A binder for this site on adenine methyltransferase faced a mixed chemical problem: loops presented nonpolar side chains beside charged groups and exposed backbone. Covering nonpolar surface is favorable, but stripping water from a polar group costs energy unless a new partner replaces it.

The target sequence: MSNDLWATPPEVFNALDKEFCFGFDVCAEHETAKCPDYWTIEDDALSKYWPEDALSHIPGAGLIEMGALWVNPPYSNIKPWVEKAIEAQLNGRMTVMLVMCDPSVKWFSLAQKYASEIRFITDGRLAFIKNGVPQKGNNKGSVIFVFDPHRVSAGHVSFVTREALMTKGQINKLEVAA

The starting design, a helical minibinder of 67 residues: MLTREEIEELLFIVQKAKRKVAKDILAAYLEKEKNPGDEEIARKFEELVAIYRKLERIREELVEMLR

Backbone model:
């Protein structure tokens, strides 16, 4: 329950969205969904086959891959989400996953083996949103895994400061006014 | 001759373009629903769908070049 109420800061999502262009949030709540299409706990994303089930039907256009998949899973049970992201990657669907930076555990090692990019968020902790209020960061930092279907196991390691990520994701007056 | 790295970079760009066009298709569809009978809106929707399909063909060709 508690981790399912904690939403990604909008600035973090916005910054990554500029880069990857998301369209489907596989682990959302109705109130905090970041993408036009999403699954909630009632949908049970872990029971789905993401390359086929995370498509959008638009009359006159058919089935459309609406965007890359955004994954911010519950932190109490990350491993099955990593397994689903890898399954999607190996079957043609890009996902980007935001999780805790805990490199000594098995699911991190598994993600590392397949990831196209591992991006460490440095020089500060993210403040996740609970009930609309930013919270203090967790005891562990955050890491971004990119699972690109055309760069399986490329393993590029990169770093972004918390401040740079938050600044890139700021909503400005020009973007809002458009 | 394109290198493997250049092809992978193009794949990233094309995949992103495809995703942006997909979002534009959704927006155009919703506008088309609000304005039934508007031929200019319907034409824009059809143009975006055609671009999406073209980008998918380009993506497939780039994937084939990596094989």
């Amino acid at each position: 329950m508690s981790n399912d109420l904690w939403a990604t800061p909008p600035e973090v999502f916005n910054a990554l969205d500029k880069e990857f262009c998301f369209g489907f949030d596989v682990c959302a709540e109705h109130e905090t969904a970041k993408c036009p299409d999403y699954w909630t706990i009632e949908d049970d994303a872990l029971s789905k086959y993401w390359p086929e089930d995370a498509l959008s039907h638009i009359p006159g256009a058919g089935l459309i891959e609406m965007g890359a998949l955004w994954v911010n899973p519950p932190y109490s049970n990350i491993k099955p989400w990593v397994e689903k992201a890898i399954e999607a990657q190996l079957n043609g669907r890009m996902t980007v996953m935001l999780v805790m930076c805990d490199p000594s555990v098995k699911w991190f090692s598994l993600a590392q083996k397949y990831a196209s990019e591992i991006r460490f968020i440095t020089d500060g902790r993210l403040a996740f949103i609970k009930n609309g209020v930013p919270q203090k960061g967790n005891n562990k930092g955050s890491v971004i895994f990119v699972f690109d279907p055309h760069r399986v196991s490329a393993g590029h390691v990169s770093f972004v400061t918390r401040e740079a990520l938050m600044t890139k994701g700021q909503i400005n007056k020009l973007e809002v006014a458009a | 001759m394109l290198t493997r790295e250049e092809i992978e970079e193009l794949l990233f760009i094309v995949q992103k373009a495809k995703r942006k066009v997909a979002k534009d298709i959704l927006a155009a569809y919703l506008e088309k629903e609000k304005n039934p009978g508007d031929e200019e809106i319907a034409r824009k929707f059809e143009e975006l769908v055609a671009i999406y399909r073209k980008l998918e063909r380009i993506r497939e060709e780039l994937v084939e070049m990596l094989r």

All structures and binding effects described here, however plausible, were computed rather than measured. Each candidate was built on the working design, the best so far, and compared with it.

The first candidate combined p.Phe12Tyr and p.Tyr29Leu in helix 1, and predicted affinity fell. Phe12 had rested against target Phe20 and Met94, whereas tyrosine lay against target Arg151. Leu29 only grazed target Ile58 and Pro59, which Tyr29 had covered. Poorer nonpolar burial was a likely cost, although neither substitution was tested alone.

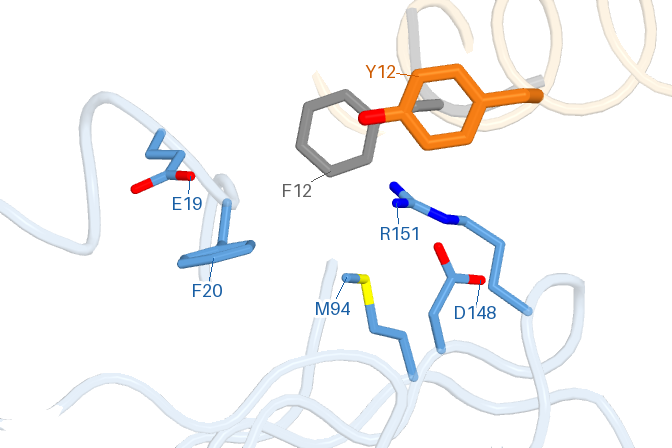
The p.Phe12Tyr site, with the old side chain gray, the new one orange, and target residues including Phe20, Met94 and Arg151 blue. In every panel, a dashed line is a polar contact in that particular model; only those that persist from model to model count as bonds in the text.

With p.Glu8Asp, p.Leu11Phe and p.Ile25Tyr, predicted affinity fell sharply. Along helix 1, Leu11 had contacted target His150, Glu8 had brushed it, and Ile25 had met target Ile58. The candidate could not be placed reliably, so crowding by the new rings remained a guess.

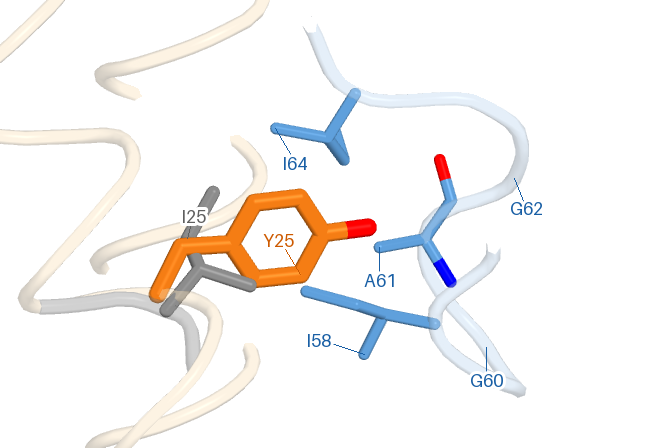
The p.Ile25Tyr substitution, overlaid on the earlier pose near target Ile58, Ala61 and Ile64.

Predicted affinity fell when p.Leu11Ala was paired with p.Gln15Gly. Both original side chains had leaned on target His150, with Gln15 also hydrogen bonding to it, and neither replacement kept a lasting contact. Uncovering the histidine probably mattered, and glycine may also have loosened helix 1.

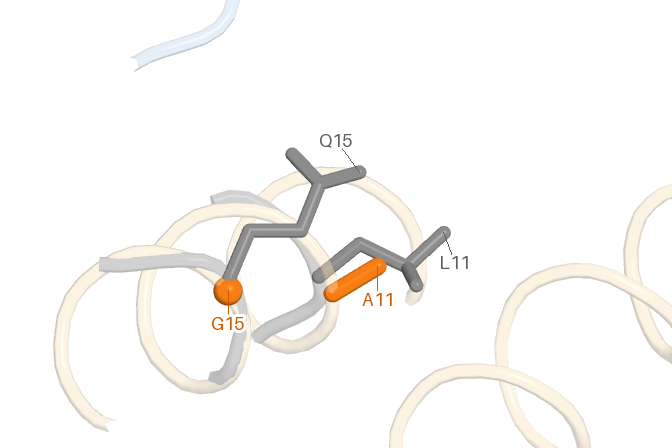
The p.Gln15Gly and p.Leu11Ala sites, with the old binder overlaid on the new pose.

The single substitution p.Lys23Ile, in helix 1, lowered predicted affinity. Lysine had formed a salt bridge with target Asp17 and a hydrogen bond to the backbone of target Phe22, while lying against target Cys21. Isoleucine kept only the cysteine contact, and the binder shifted. The amino group appeared to provide an anchor that hydrocarbon could not.

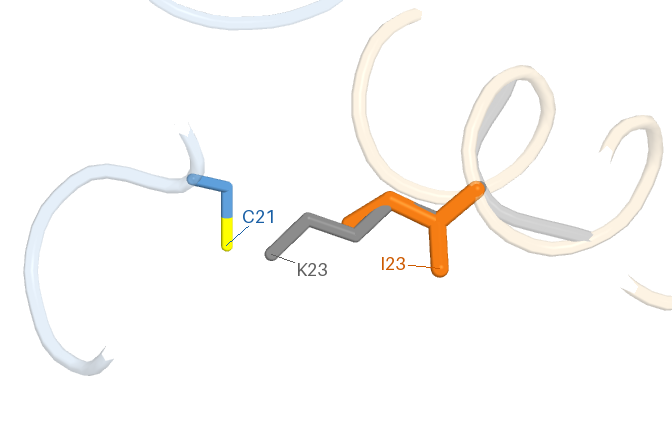
The p.Lys23Ile site beside target Cys21, with the old binder overlaid on the new pose.

Next came p.Arg19Asn, and predicted affinity rose. Arginine had reached from helix 1 to the backbone of target Phe20 and Cys21, also touching target Gly67 and Ala68. Asparagine retained only the Gly67 contact, but binder Gln15 gained a hydrogen bond, and binder Lys18 a salt bridge, to target Glu65. The smaller residue may have let its neighbors engage. This candidate became the working design.

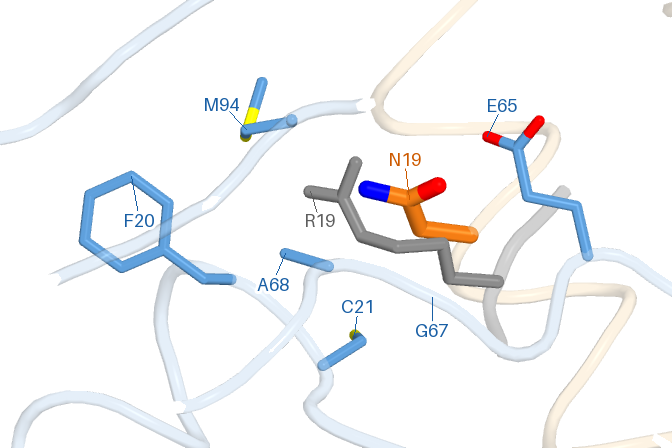
The p.Arg19Asn site among target Phe20, Cys21, Glu65 and Gly67.

A steep fall in predicted affinity followed p.Leu26Ile, further along helix 1. Leucine had spanned target Pro36, Ile58 and Met66. Its isomer reached only Met66, and binder Ile25 lost its hold on target Ile58. Since both isomers are similarly hydrophobic, branching close to the backbone was the probable fault.

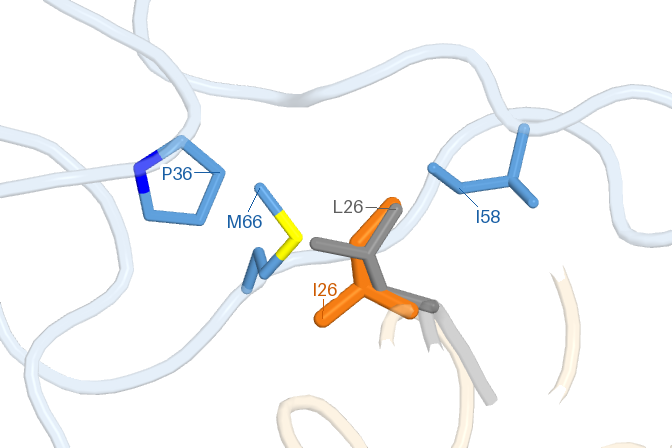
The p.Leu26Ile site with target Pro36, Ile58 and Met66.

Together, p.Phe12Trp, p.Lys23Leu and p.Phe45Gln sent predicted affinity far down. In the working design, Phe12 lay against target Arg151, Lys23 paired with target Asp17, and Phe45 in helix 2 covered target Ile58 and Gly60. No dependable binding arrangement emerged. Losing the lysine's charge plausibly contributed, but its share could not be separated.

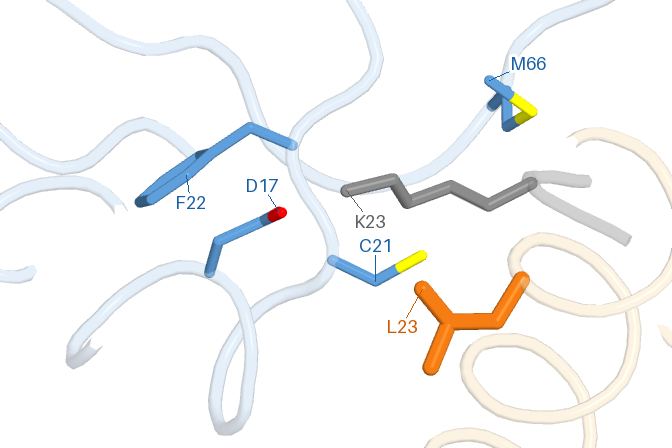
The p.Lys23Leu site with target Asp17, Cys21, Phe22 and Met66.

For p.Tyr29Lys with p.Val49Leu, the fall in predicted affinity was large. Lys29 kept the tyrosine's contact with target Pro59 but not with Ile58, while position 49 in helix 2 traded target Ala61 for Gly60. The binder moved, and its Gln15 lost the bond to target Glu65, suggesting that the fit at this loop helped align distant contacts.

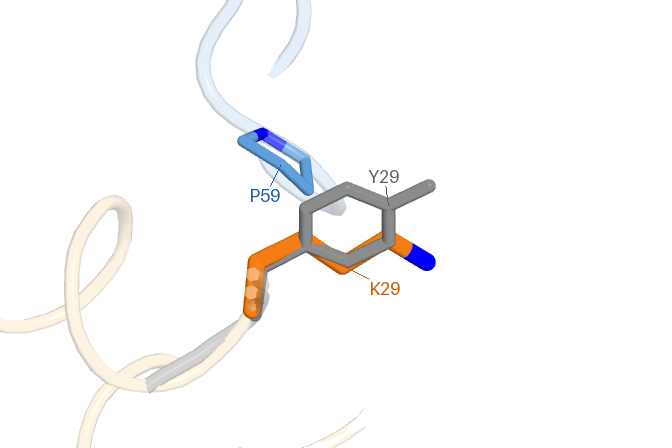
The p.Tyr29Lys site near target Pro59, with the old binder overlaid on the new pose.

The charge reversal p.Lys23Glu made predicted affinity fall steeply. Glutamate held none of the lysine's contacts with target Asp17, Cys21 and Phe22. A carboxylate cannot donate the backbone hydrogen bond and would be expected to repel the aspartate, which again pointed to a need for a positive donor here.

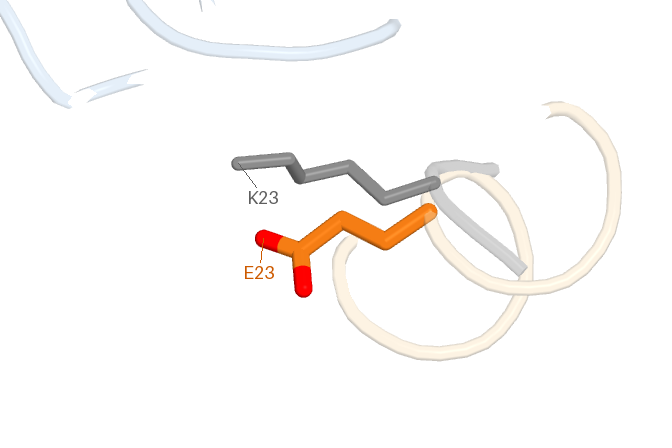
The p.Lys23Glu site, with the old binder overlaid on the new pose.

A candidate carrying p.Lys16Glu in helix 1 and p.Arg59Lys in helix 2 showed a fall in predicted affinity. Position 16 lost its faint contact with target Glu19, and position 59 left target His150 for a salt bridge with target Glu65. That new pair apparently did not offset packing lost elsewhere or possible repulsion between binder Glu16 and target Glu19.

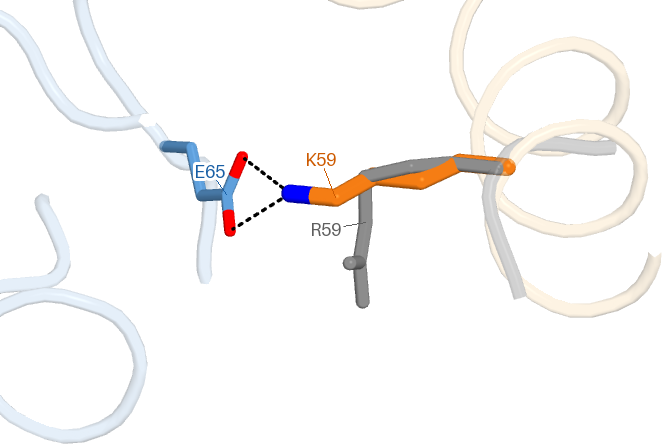
The p.Arg59Lys site near target Glu65, with the old binder overlaid on the new pose.

Helix 1 then received p.Glu9Asp, p.Lys20Gln and p.Leu26Lys, and predicted affinity rose. Asp9 formed a salt bridge with target Arg151, where glutamate had lacked a stable partner, and Gln20 preserved the contact with target Cys21. Like leucine, Lys26 lay against target Pro36 and Met66, but it added a hydrogen bond to that proline's backbone and a salt bridge with target Asp37. Binder Phe12 also returned to target Phe20 and Met94. Lysine's nonpolar stem and charged tip seemed suited to this mixed patch, though the credit belonged to the set. All three substitutions were carried forward.

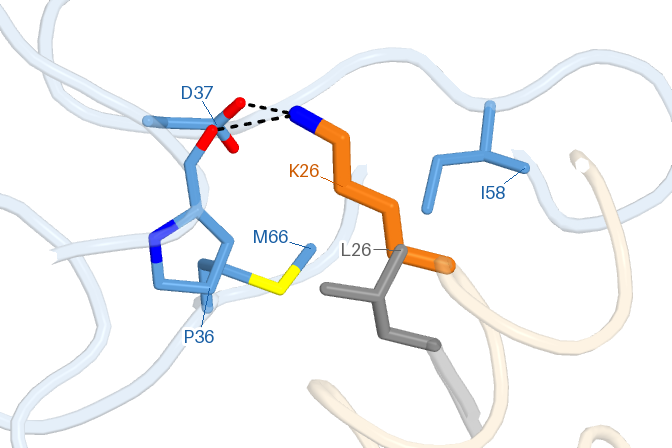
The p.Leu26Lys site with target Pro36, Asp37, Ile58 and Met66.

After p.Lys18Asn and p.Arg53Ala, predicted affinity fell. Binder Lys18 had paired with target Glu65, and Arg53 in helix 2 had hydrogen bonded to the backbone of target Ala61. Neither replacement engaged the target consistently, presumably for lack of reach and charge.

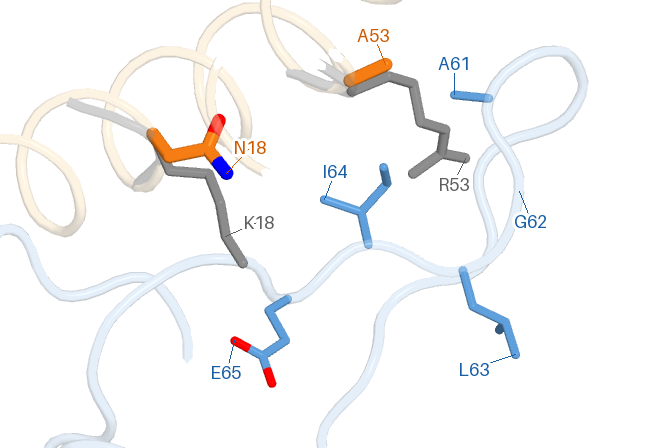
The p.Arg53Ala and p.Lys18Asn sites along target Ala61 to Glu65.

On its own, p.Ala22Phe caused a large fall in predicted affinity. The alanine's methyl group had sat between helix 1 and target Met66. With phenylalanine there was no trustworthy placement to inspect, but a reasonable inference was that the ring had no room.

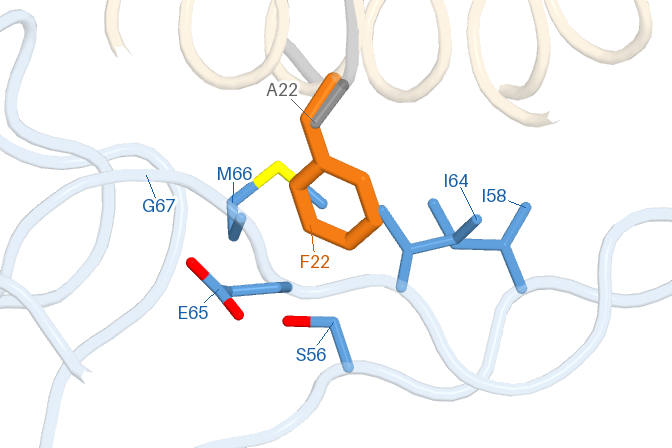
The p.Ala22Phe substitution, overlaid on the earlier pose near target Ile58, Ile64 and Met66.

Combining p.Phe12Ile with p.Arg59Glu and p.Val63Ala lowered predicted affinity. Position 12 left target Phe20 and Met94 for His150, which the two helix 2 positions ceased to brush. The binder shifted, and its Asp9 parted from target Arg151. The phenyl ring may have helped seat this end of helix 1.

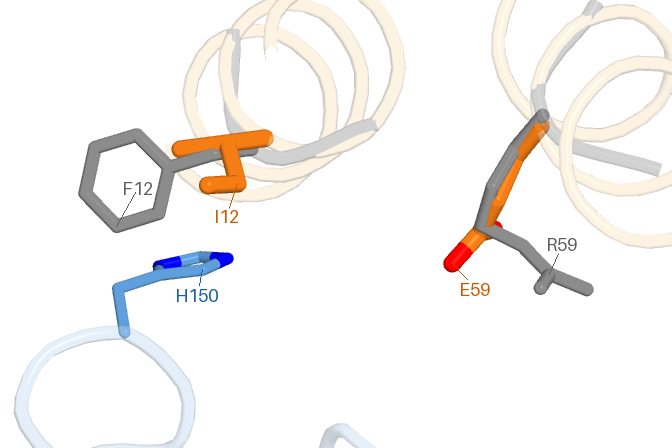
The p.Phe12Ile and p.Arg59Glu sites near target His150, with the old binder overlaid on the new pose.

With p.Gln15Val and p.Leu66Lys, predicted affinity rose. Val15 gave up the hydrogen bond to target Glu65 and only skimmed target Met94 and His150. Near the end of helix 2, where leucine had made no lasting contact, Lys66 hydrogen bonded to the backbone of target His150. Binder Lys26 also gained contact with target Ile58. These additions may have outweighed the losses, although neither substitution was isolated. Both were kept.

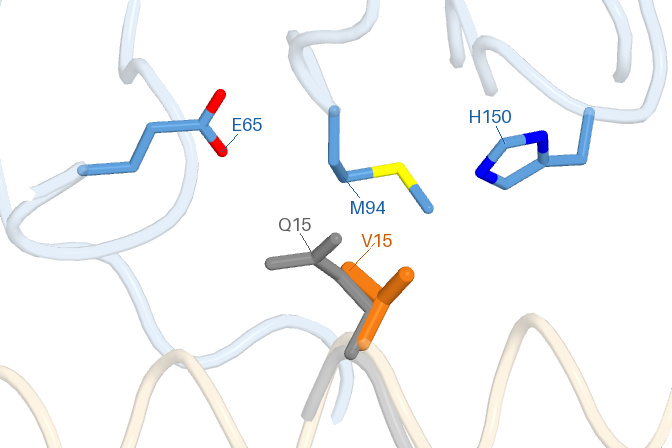
The p.Gln15Val site with target Glu65, Met94 and His150.

This candidate was the best overall, with predicted affinity far above that of the start. It carried p.Glu9Asp, p.Gln15Val, p.Arg19Asn, p.Lys20Gln, p.Leu26Lys and p.Leu66Lys.

Its sequence: MLTREEIEDLLFIVVKAKNQVAKDIKAAYLEKEKNPGDEEIARKFEELVAIYRKLERIREELVEMKR

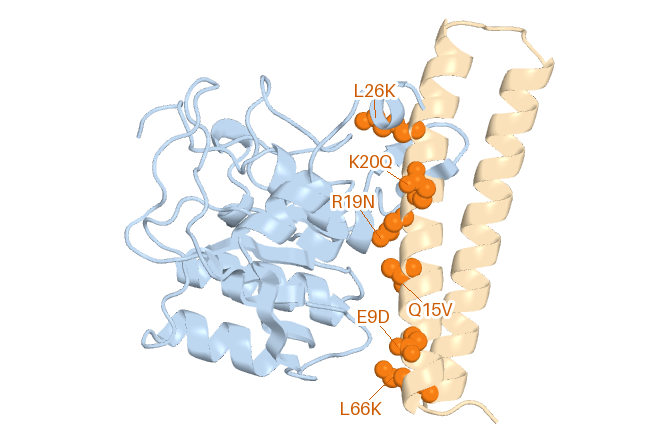
The whole final complex, with the target pale blue, the binder pale orange, and side chains that differ from the start as orange spheres.

The predictions favored a nonpolar binding face: binder Phe12 on target Phe20 and Met94, Leu11 on target His150, a small Ala22 against target Met66, and Ile25, Tyr29, Phe45, Val49 and Tyr52 along target Ile58 to Ile64. At binder position 19, they preferred compact asparagine to arginine. Around that face they favored charged partners: binder Lys23 for target Asp17 and, on evidence from grouped substitutions, Lys26 for target Asp37, Lys18 for target Glu65, Asp9 for target Arg151, and Lys66 for the backbone of target His150. They argued most directly against a bulky ring at binder position 22, isoleucine at 26, and loss or reversal of the positive charge at 23.